Designing a Minibinder Against a Lactobacillales Transposase-like Protein

Our target is a transposase-like protein from Lactobacillales.

Target sequence: MTMQKHSSELNYARSSVYSLRYHLILVTKYRRDVLIGDIKTELEELLKSMTEQFSGKIIEINIMPDHVHMLIDASPKHSISSMMKGYKGVSARMLFMHHPEIKEKLCGGHLWQPSYFACTVSERSEDMIREYIIKQKKSKGKI

Starting binder: MIDEKFTEFIISRIQEAETNSEALDRFLEVMELLESSDLDPEEFREYSKIAAIAFWFRIRELSQ

Co-folded model of the target and the binder:
């Protein structure tokens, strides 16, 4: 008799180890308001495509004129630093190529600030912080 | 290890922004404060998470 593999439980456990969720934030160089119109549309498509190439998925994305905030499911196969380097490099090259007018608002040939912000999150931790924010507003009479 | 008063400060600083531009200003200000503080790595990660989530929700509120 051999030990029966718990394939569904093992796959779930390996899936849980595999599943990483991040909030990612990129800010434009000098906080220039360049992520608008067709540029915004192309950026969203690029970020979605690159995230899929990293074996991840965009859960939600918010592109403001001067920054991007993404919530993604990621694969542990790719480091966060590697993914962010890819996001910044590919998007800058493609957007400068397709939308050369961006250069009027930038100098030095850089779309993004060199730093980025990333943190791991869970749905539970987001809900807890949201509830704390609501409580704080109620105690201050703002809602 | 996470201080409640400092957490409240971080959240209030960001949540009181009245525009998307101000929200980003305040988020970046908080991150600079965290980087200049004498925090251990776990404290930095936890406060950074709080700041990022507060910023996320504030931008969504201001964009409605």
């Amino acid at each position: 008799m051999t030990m029966q593999k718990h394939s569904s439980e093992l796959n779930y456990a390996r899936s849980s180890v595999y599943s990483l969720r991040y909030h990612l934030i990129l800010v434009t160089k000098y906080r220039r308001d360049v992520l608008i119109g067709d540029i915004k549309t192309e950026l969203e498509e690029l970020l979605k495509s690159m995230t899929e190439q990293f074996s991840g998925k965009i859960i939600e994305i918010n592109i403001m004129p001067d920054h991007v905030h993404m919530l993604i499911d990621a694969s542990p196969k790719h480091s966060i630093s590697s993914m962010m380097k890819g996001y910044k490099g590919v998007s800058a090259r493609m957007l400068f190529m397709h939308h050369p007018e961006i250069k009027e608002k930038l100098c030095g040939g850089h779309l993004w600030q060199p730093s980025y912000f990333a943190c791991t999150v869970s749905e539970r931790s987001e809900d807890m912080i949201r509830e704390y924010i609501i409580k704080q507003k109620k105690s201050k009479g703002k809602i | 290890m996470i201080d409640e008063k400092f957490t409240e400060f971080i959240i209030s600083r960001i949540q009181e922004a009245e525009t998307n531009s101000e929200a980003l200003d305040r988020f970046l200000e908080v991150m600079e404060l965290l980087e200049s503080s004498d925090l251990d790595p776990e404290e930095f990660r936890e406060y950074s998470k709080i700041a990022a989530i507060a910023f996320w929700f504030r931008i969504r509120e201001l964009s409605q």

Every structure and binding outcome here is a model's prediction, and none is measured in the laboratory.

We begin with Trp56Tyr, in the binder's third helix, where the tryptophan lies against the target's His23, Glu60 and His69. Per the model, binding moves downward relative to the starting design, which remains the parent, our best design so far. Tyrosine keeps those neighbors and adds a hydrogen bond to Glu60, which perhaps does not repay the lost ring surface in this setting.

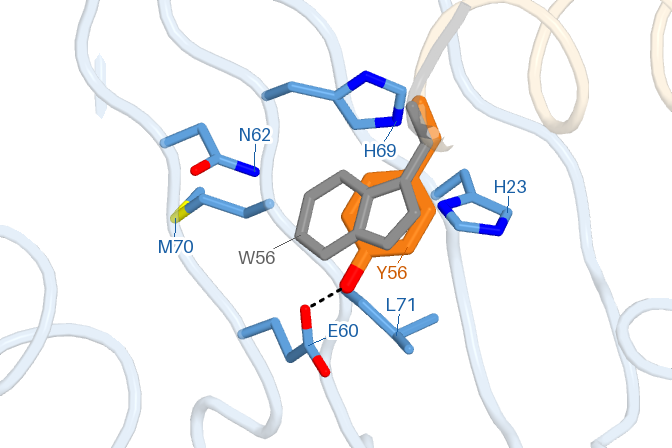
Trp56Tyr near the target's His23, Glu60 and His69, with the old side chain gray, the new one orange and target residues blue. These views use one predicted model apiece and draw its polar contacts as dashes; only those that persist from model to model count as bonds in the text.

Round two is Ser21Lys + Ile50Leu + Phe55His. Ser21, in the second helix, hydrogen bonds to the target's Arg31. In the third helix, Ile50 touches the target's Ile129, and Phe55 its Ile25 and His67. With these substitutions, binding is likely to be better, and we have a new parent. Lys21 keeps a backbone hydrogen bond to Arg31 and forms salt bridges with the target's Asp33 and Asp66. Leu50 stays on Ile129, while His55 hydrogen bonds to the target's His67 and His69. The new polar pairings are plausible contributors, but this round cannot divide the credit.

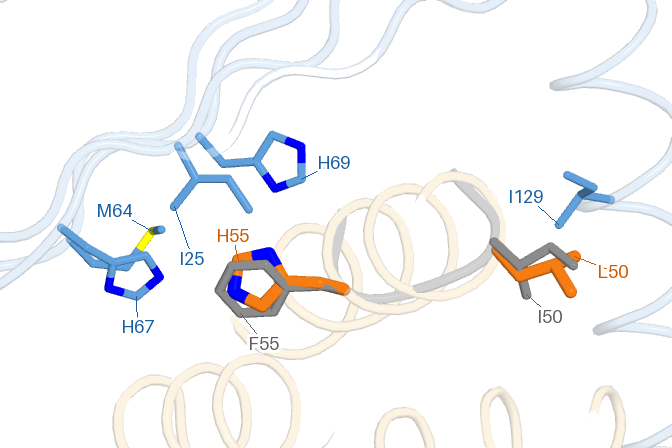
Phe55His and Ile50Leu, with the target's Ile25, His67, His69 and Ile129.

Next is Asp25Gln, in the second helix, where the aspartate makes a salt bridge with the target's Arg31. This binder is predicted to hold the target about as tightly as the parent, which stays. Glutamine offers Arg31 a hydrogen bond, so a negative charge seems dispensable here.

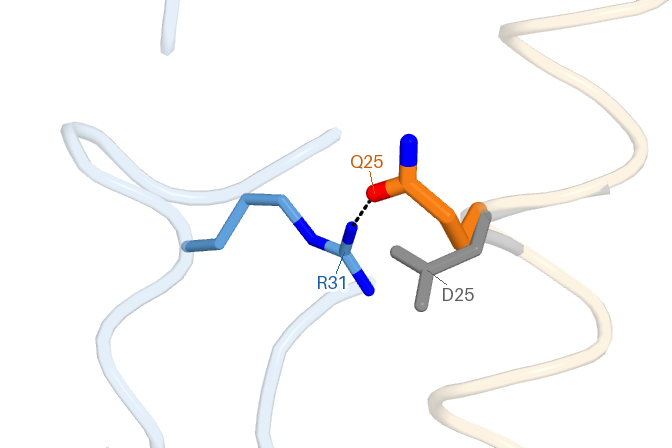
Asp25Gln beside the target's Arg31.

Round four tries Trp56Tyr on the present parent, whose tryptophan touches the target's Met70 and Leu71 as well as His23, Glu60 and His69. Predicted binding remains comparable, and we keep the parent. Tyrosine gives up Met70 and hydrogen bonds to Glu60, apparently an even trade. Notice that the cost of a substitution can depend on the rest of the binder.

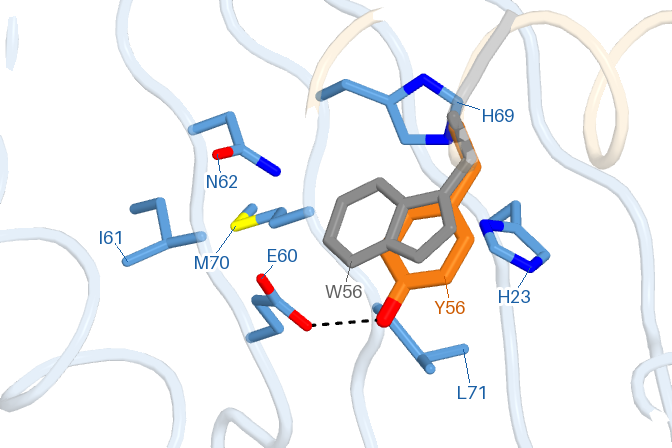
Trp56Tyr among the target's His23, Glu60, His69, Met70 and Leu71.

Now take Leu24Lys + Phe27Leu + Ile53Phe. In the second helix, Leu24 rests against the target's Val27, Arg31 and His67, and Phe27 against its Ile25 and Phe117. Ile53, in the third, meets the target's Val121, Glu126 and Ile129. Modelled binding drops far below that of the parent, which stands. The model cannot place this binder reliably, so we have no new contacts to read. Adding a charge, shrinking a side chain and enlarging another could each disturb a largely hydrophobic fit.

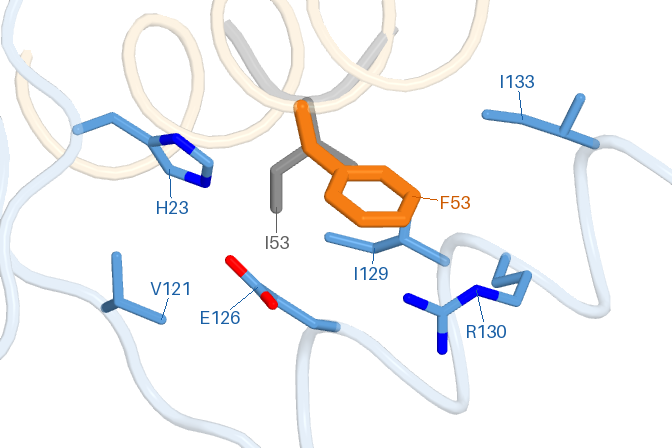
Ile53Phe, with the target's Val121, Glu126 and Ile129.

Round six is Phe57Gln, in the third helix, where the ring lies against the target's Arg130 and Ile133. If we make it, binding is likely to be poorer, so we leave it behind. Glutamine reaches Arg130 but loses Ile133. A flexible polar side chain is probably a poor replacement for a broad, flat ring.

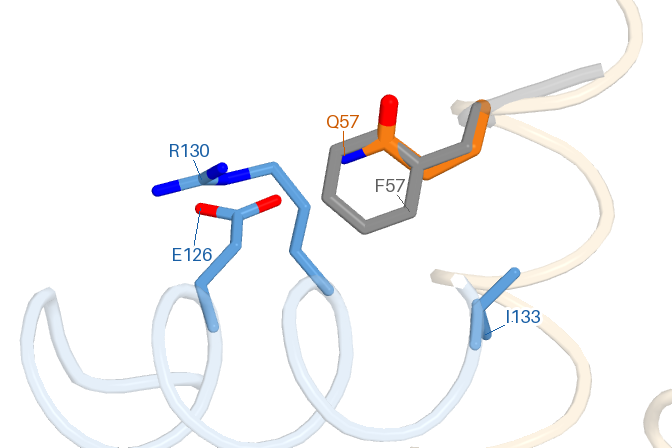
Phe57Gln near the target's Arg130 and Ile133.

Phe57Pro replaces that same ring beside the target's Arg130 and Ile133. This binder is expected to hold the target far more loosely, and the parent is unchanged. No trustworthy bound arrangement emerges. Proline lacks the backbone hydrogen a helix needs, so it may distort the helix as well as remove the aromatic surface.

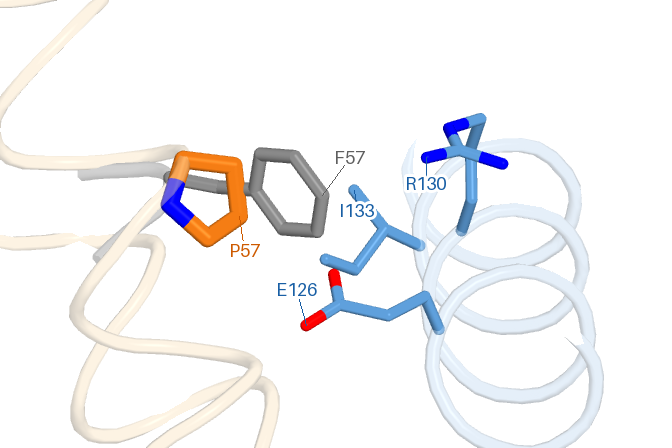
Phe57Pro near the target's Arg130 and Ile133.

Round eight is Asp25Ser, at the aspartate paired with the target's Arg31. Predicted binding improves, and this becomes the parent. Serine hydrogen bonds to Arg31, while the binder's Phe57 slips away from the target's Ile133. Glutamine made a hydrogen bond too, with no predicted gain, so removing the charge is not the whole story. Small size may help, but the contacts do not explain the difference.

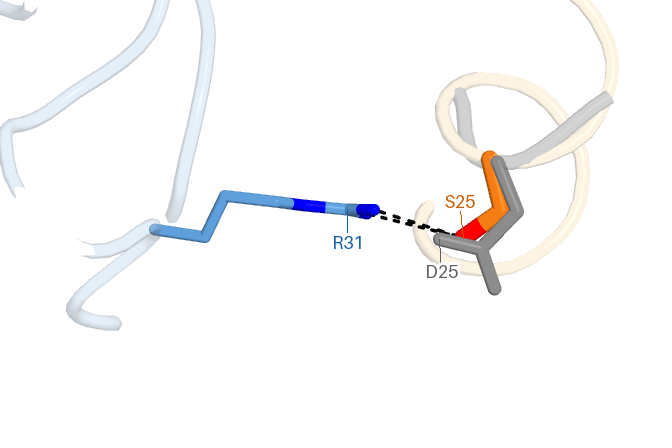
Asp25Ser beside the target's Arg31.

We move to Phe27Leu + Met31Ile + Trp56Tyr. The second helix's Phe27 and Met31 both touch the target's Phe117, and Phe27 also meets its Ile25. Trp56 lies among the target's His23, Glu60, Asn62, His69, Met70 and Leu71. Per the model, binding moves sharply downward, and we keep the parent. Leu27 loses Phe117 and only grazes Ile25, while Ile31 stays on Phe117. Tyr56 hydrogen bonds to Glu60 but loses Asn62 and Met70, and the first helix gives up contacts with the target's Gln136. Phe27Leu is a suspect, having appeared in both combinations with steep predicted losses, but it is never tested alone.

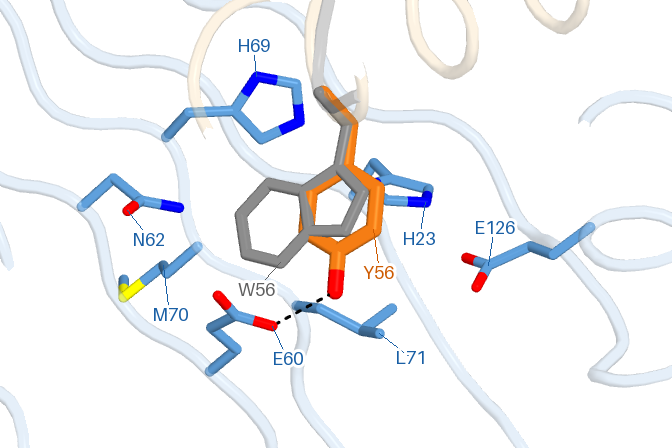
Trp56Tyr, with the target's His23, Glu60, Asn62, His69, Met70 and Leu71.

Round ten is Met31Asp, replacing the methionine that leans on the target's Phe117. With this substitution, binding is likely to be poorer, so the parent stays. Aspartate still touches Phe117 and gains a salt bridge with the target's Lys5, while the binder's Glu8 loses its backbone hydrogen bond to the target's Gln136. Shielding a carboxylate from water beside an aromatic ring may cost more than the salt bridge returns.

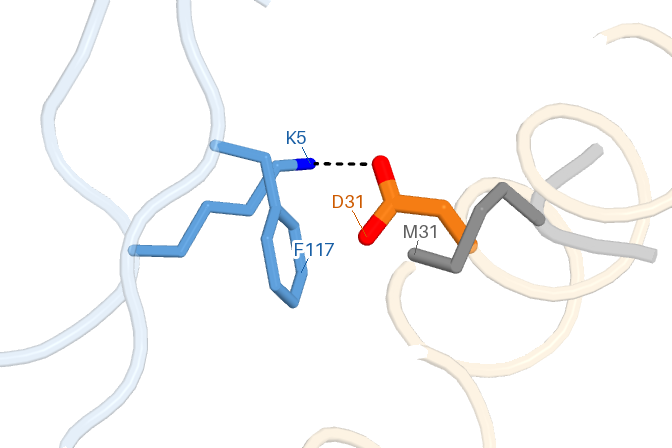
Met31Asp, with the target's Lys5 and Phe117.

What about Met31Leu, at the same contact with the target's Phe117? This binder is predicted to hold the target much as the parent does, and we keep methionine. Leucine preserves the contact. Taken with the aspartate result, this suggests that nonpolar character matters more here than exact shape.

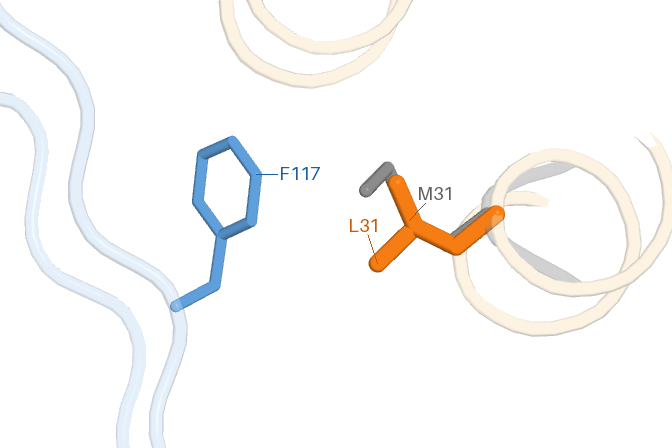
Met31Leu beside the target's Phe117.

Round twelve applies Trp56Tyr alone to the parent carrying Ser25, where tryptophan touches the target's His23, Glu60, Asn62, His69, Met70 and Leu71. Computed binding remains comparable, and tryptophan stays. Tyrosine again trades Asn62 and Met70 for a hydrogen bond to Glu60. So the large predicted loss in round nine probably involves position 27, position 31 or the combination.

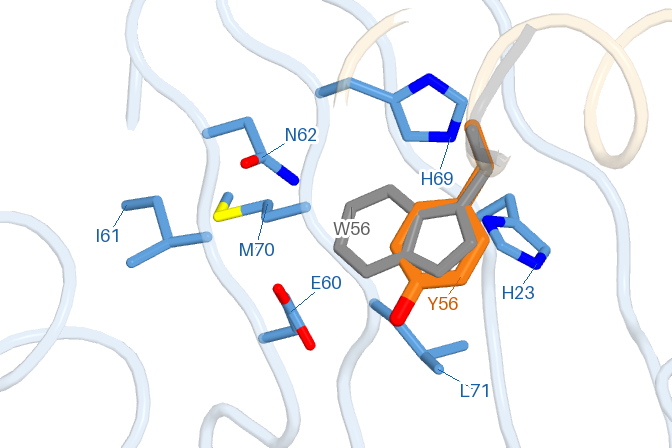
Trp56Tyr among the target's His23, Glu60, Asn62, His69, Met70 and Leu71.

Then comes Phe57Leu. In this parent, the phenylalanine touches the target's Arg130. Per the model, binding moves downward, and the substitution is set aside. Leucine reaches both Arg130 and Ile133, although the binder's Ile53 loses the target's Val121, and Trp56 loses its Asn62. With glutamine, proline and leucine all predicted to be poorer, I infer that this position favors an aromatic ring, and that being hydrophobic is not enough.

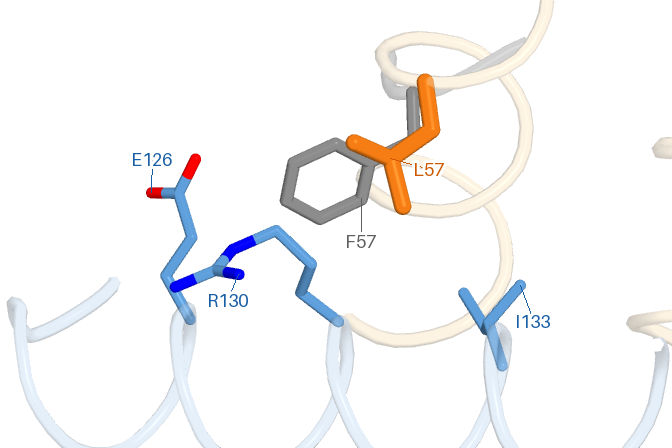
Phe57Leu near the target's Arg130 and Ile133.

Round fourteen is Leu50Ile, restoring the starting residue where leucine meets the target's Ile129. If we make it, binding is likely to be comparable, so leucine remains. Isoleucine keeps that contact, and either branched side chain seems to serve. This suggests that the predicted gain in round two owes more to Lys21, His55 or both.

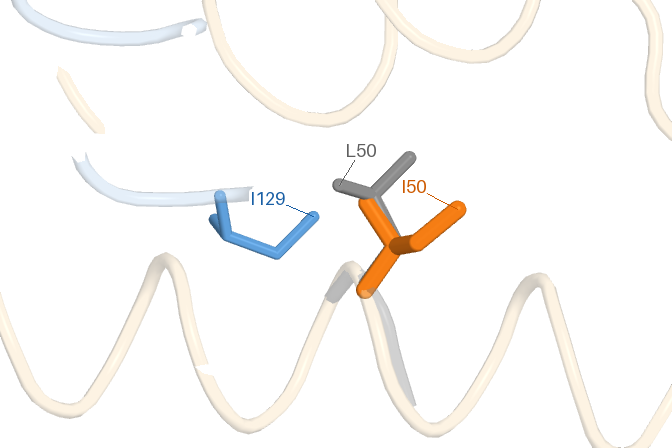
Leu50Ile beside the target's Ile129.

Consider Gln15Asp + Trp56Tyr + Arg58Lys. Gln15, in the first helix, touches the target's Ile133 and hydrogen bonds to its Lys137. Trp56 occupies its site around the target's His23 and His69, and Arg58, in the third helix, sits near the like charge of Lys137. This binder is expected to hold the target more loosely, and the parent stays. Asp15 forms a salt bridge with Lys137 but loses Ile133. Tyr56 makes its familiar trade, Lys58 leaves the like charges close together, and the binder's Glu8 loses its hydrogen bond to the target's Gln136. Since tyrosine alone is tolerated on this parent, a weakened first-helix contact is a reasonable but unproven explanation.

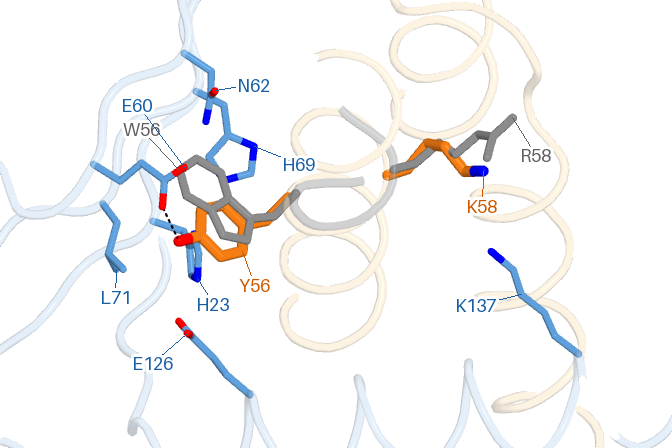
Trp56Tyr and Arg58Lys, with the target's His23, Glu60, His69 and Lys137.

Round sixteen is Ile14Thr + Lys49Gln + Arg60Lys. Ile14, in the first helix, has no lasting contact with the target. In the third helix, Lys49 lies along the target's Cys119 and Val121, and Arg60 forms a salt bridge with the target's Glu60 while sitting near its Arg130. Predicted binding deteriorates, so we keep the parent. Thr14 makes no lasting contact either, Gln49 exchanges Val121 for a hydrogen bond to the backbone of the target's Thr120, and Lys60 keeps the salt bridge. Elsewhere, hydrogen bonds to the target's Gln136 and His69 disappear. Threonine might unsettle the binder's own fold, but we cannot single out a cause.

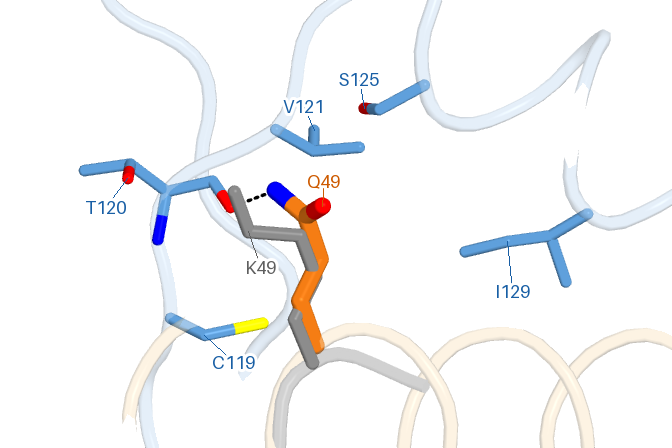
Lys49Gln, with the target's Cys119, Thr120 and Val121.

Now we try Ala52Ile, in the third helix, where the alanine's methyl group touches the target's Phe117. Per the model, binding moves upward, and this becomes the parent. Isoleucine trades Phe117 for the target's His23, Ile25, Ala118 and Cys119, while the binder's Leu28 picks up Phe117. The larger side chain probably fills space over the target's strands that alanine leaves empty.

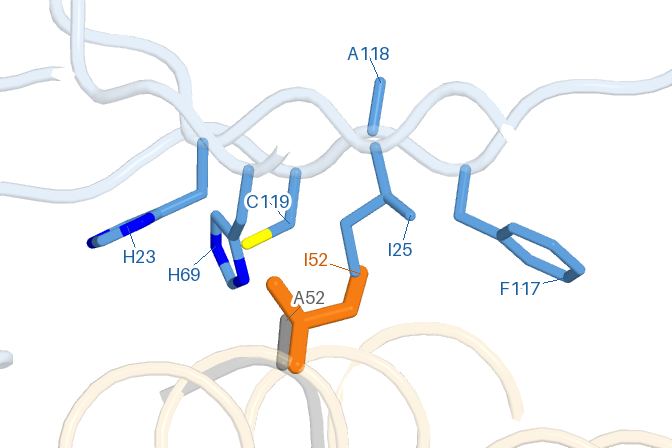
Ala52Ile among the target's His23, Ile25, Phe117, Ala118 and Cys119.

That gives us the best design of the series, carrying Ser21Lys + Asp25Ser + Ile50Leu + Ala52Ile + Phe55His. It is predicted to bind far better than the starting design, and the model is confident in its interface.

Final binder: MIDEKFTEFIISRIQEAETNKEALSRFLEVMELLESSDLDPEEFREYSKLAIIAHWFRIRELSQ

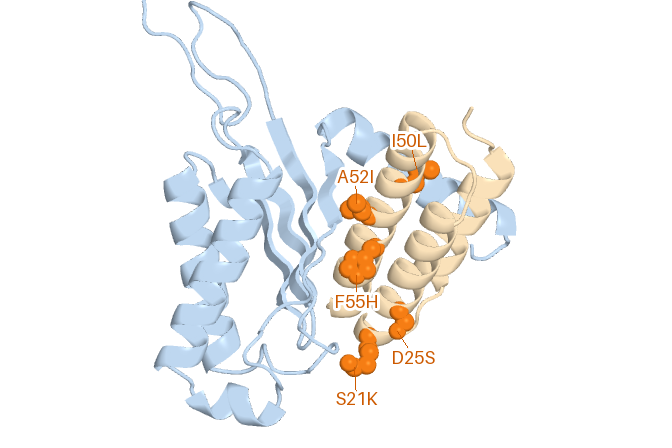
The final complex, with the target pale blue, the binder pale orange and side chains that differ from the start as orange spheres.

So what does this target want? The predictions favor hydrophobic coverage of its strands. On the binder, that means isoleucine at 52, methionine or leucine at 31 against the target's Phe117, and tryptophan at 56, where tyrosine is tolerated in later parents. Leu24 and Phe27 look worth keeping, although they are changed only in combinations. Against the target's helix, the predictions favor phenylalanine at 57 and leucine or isoleucine at 50, with Ile53 and the first helix's Gln15 retained on less direct evidence.

Around that core, they favor serine at binder position 25 beside the target's Arg31 and, as a pair never separated, Lys21 toward its Asp33 and Asp66 and His55 toward its His67 and His69. They argue against aspartate at 31 and against giving up the ring at 57, especially for proline. And they caution against trading a good nonpolar contact for a salt bridge, since here a new charge pair does not by itself ensure better predicted binding.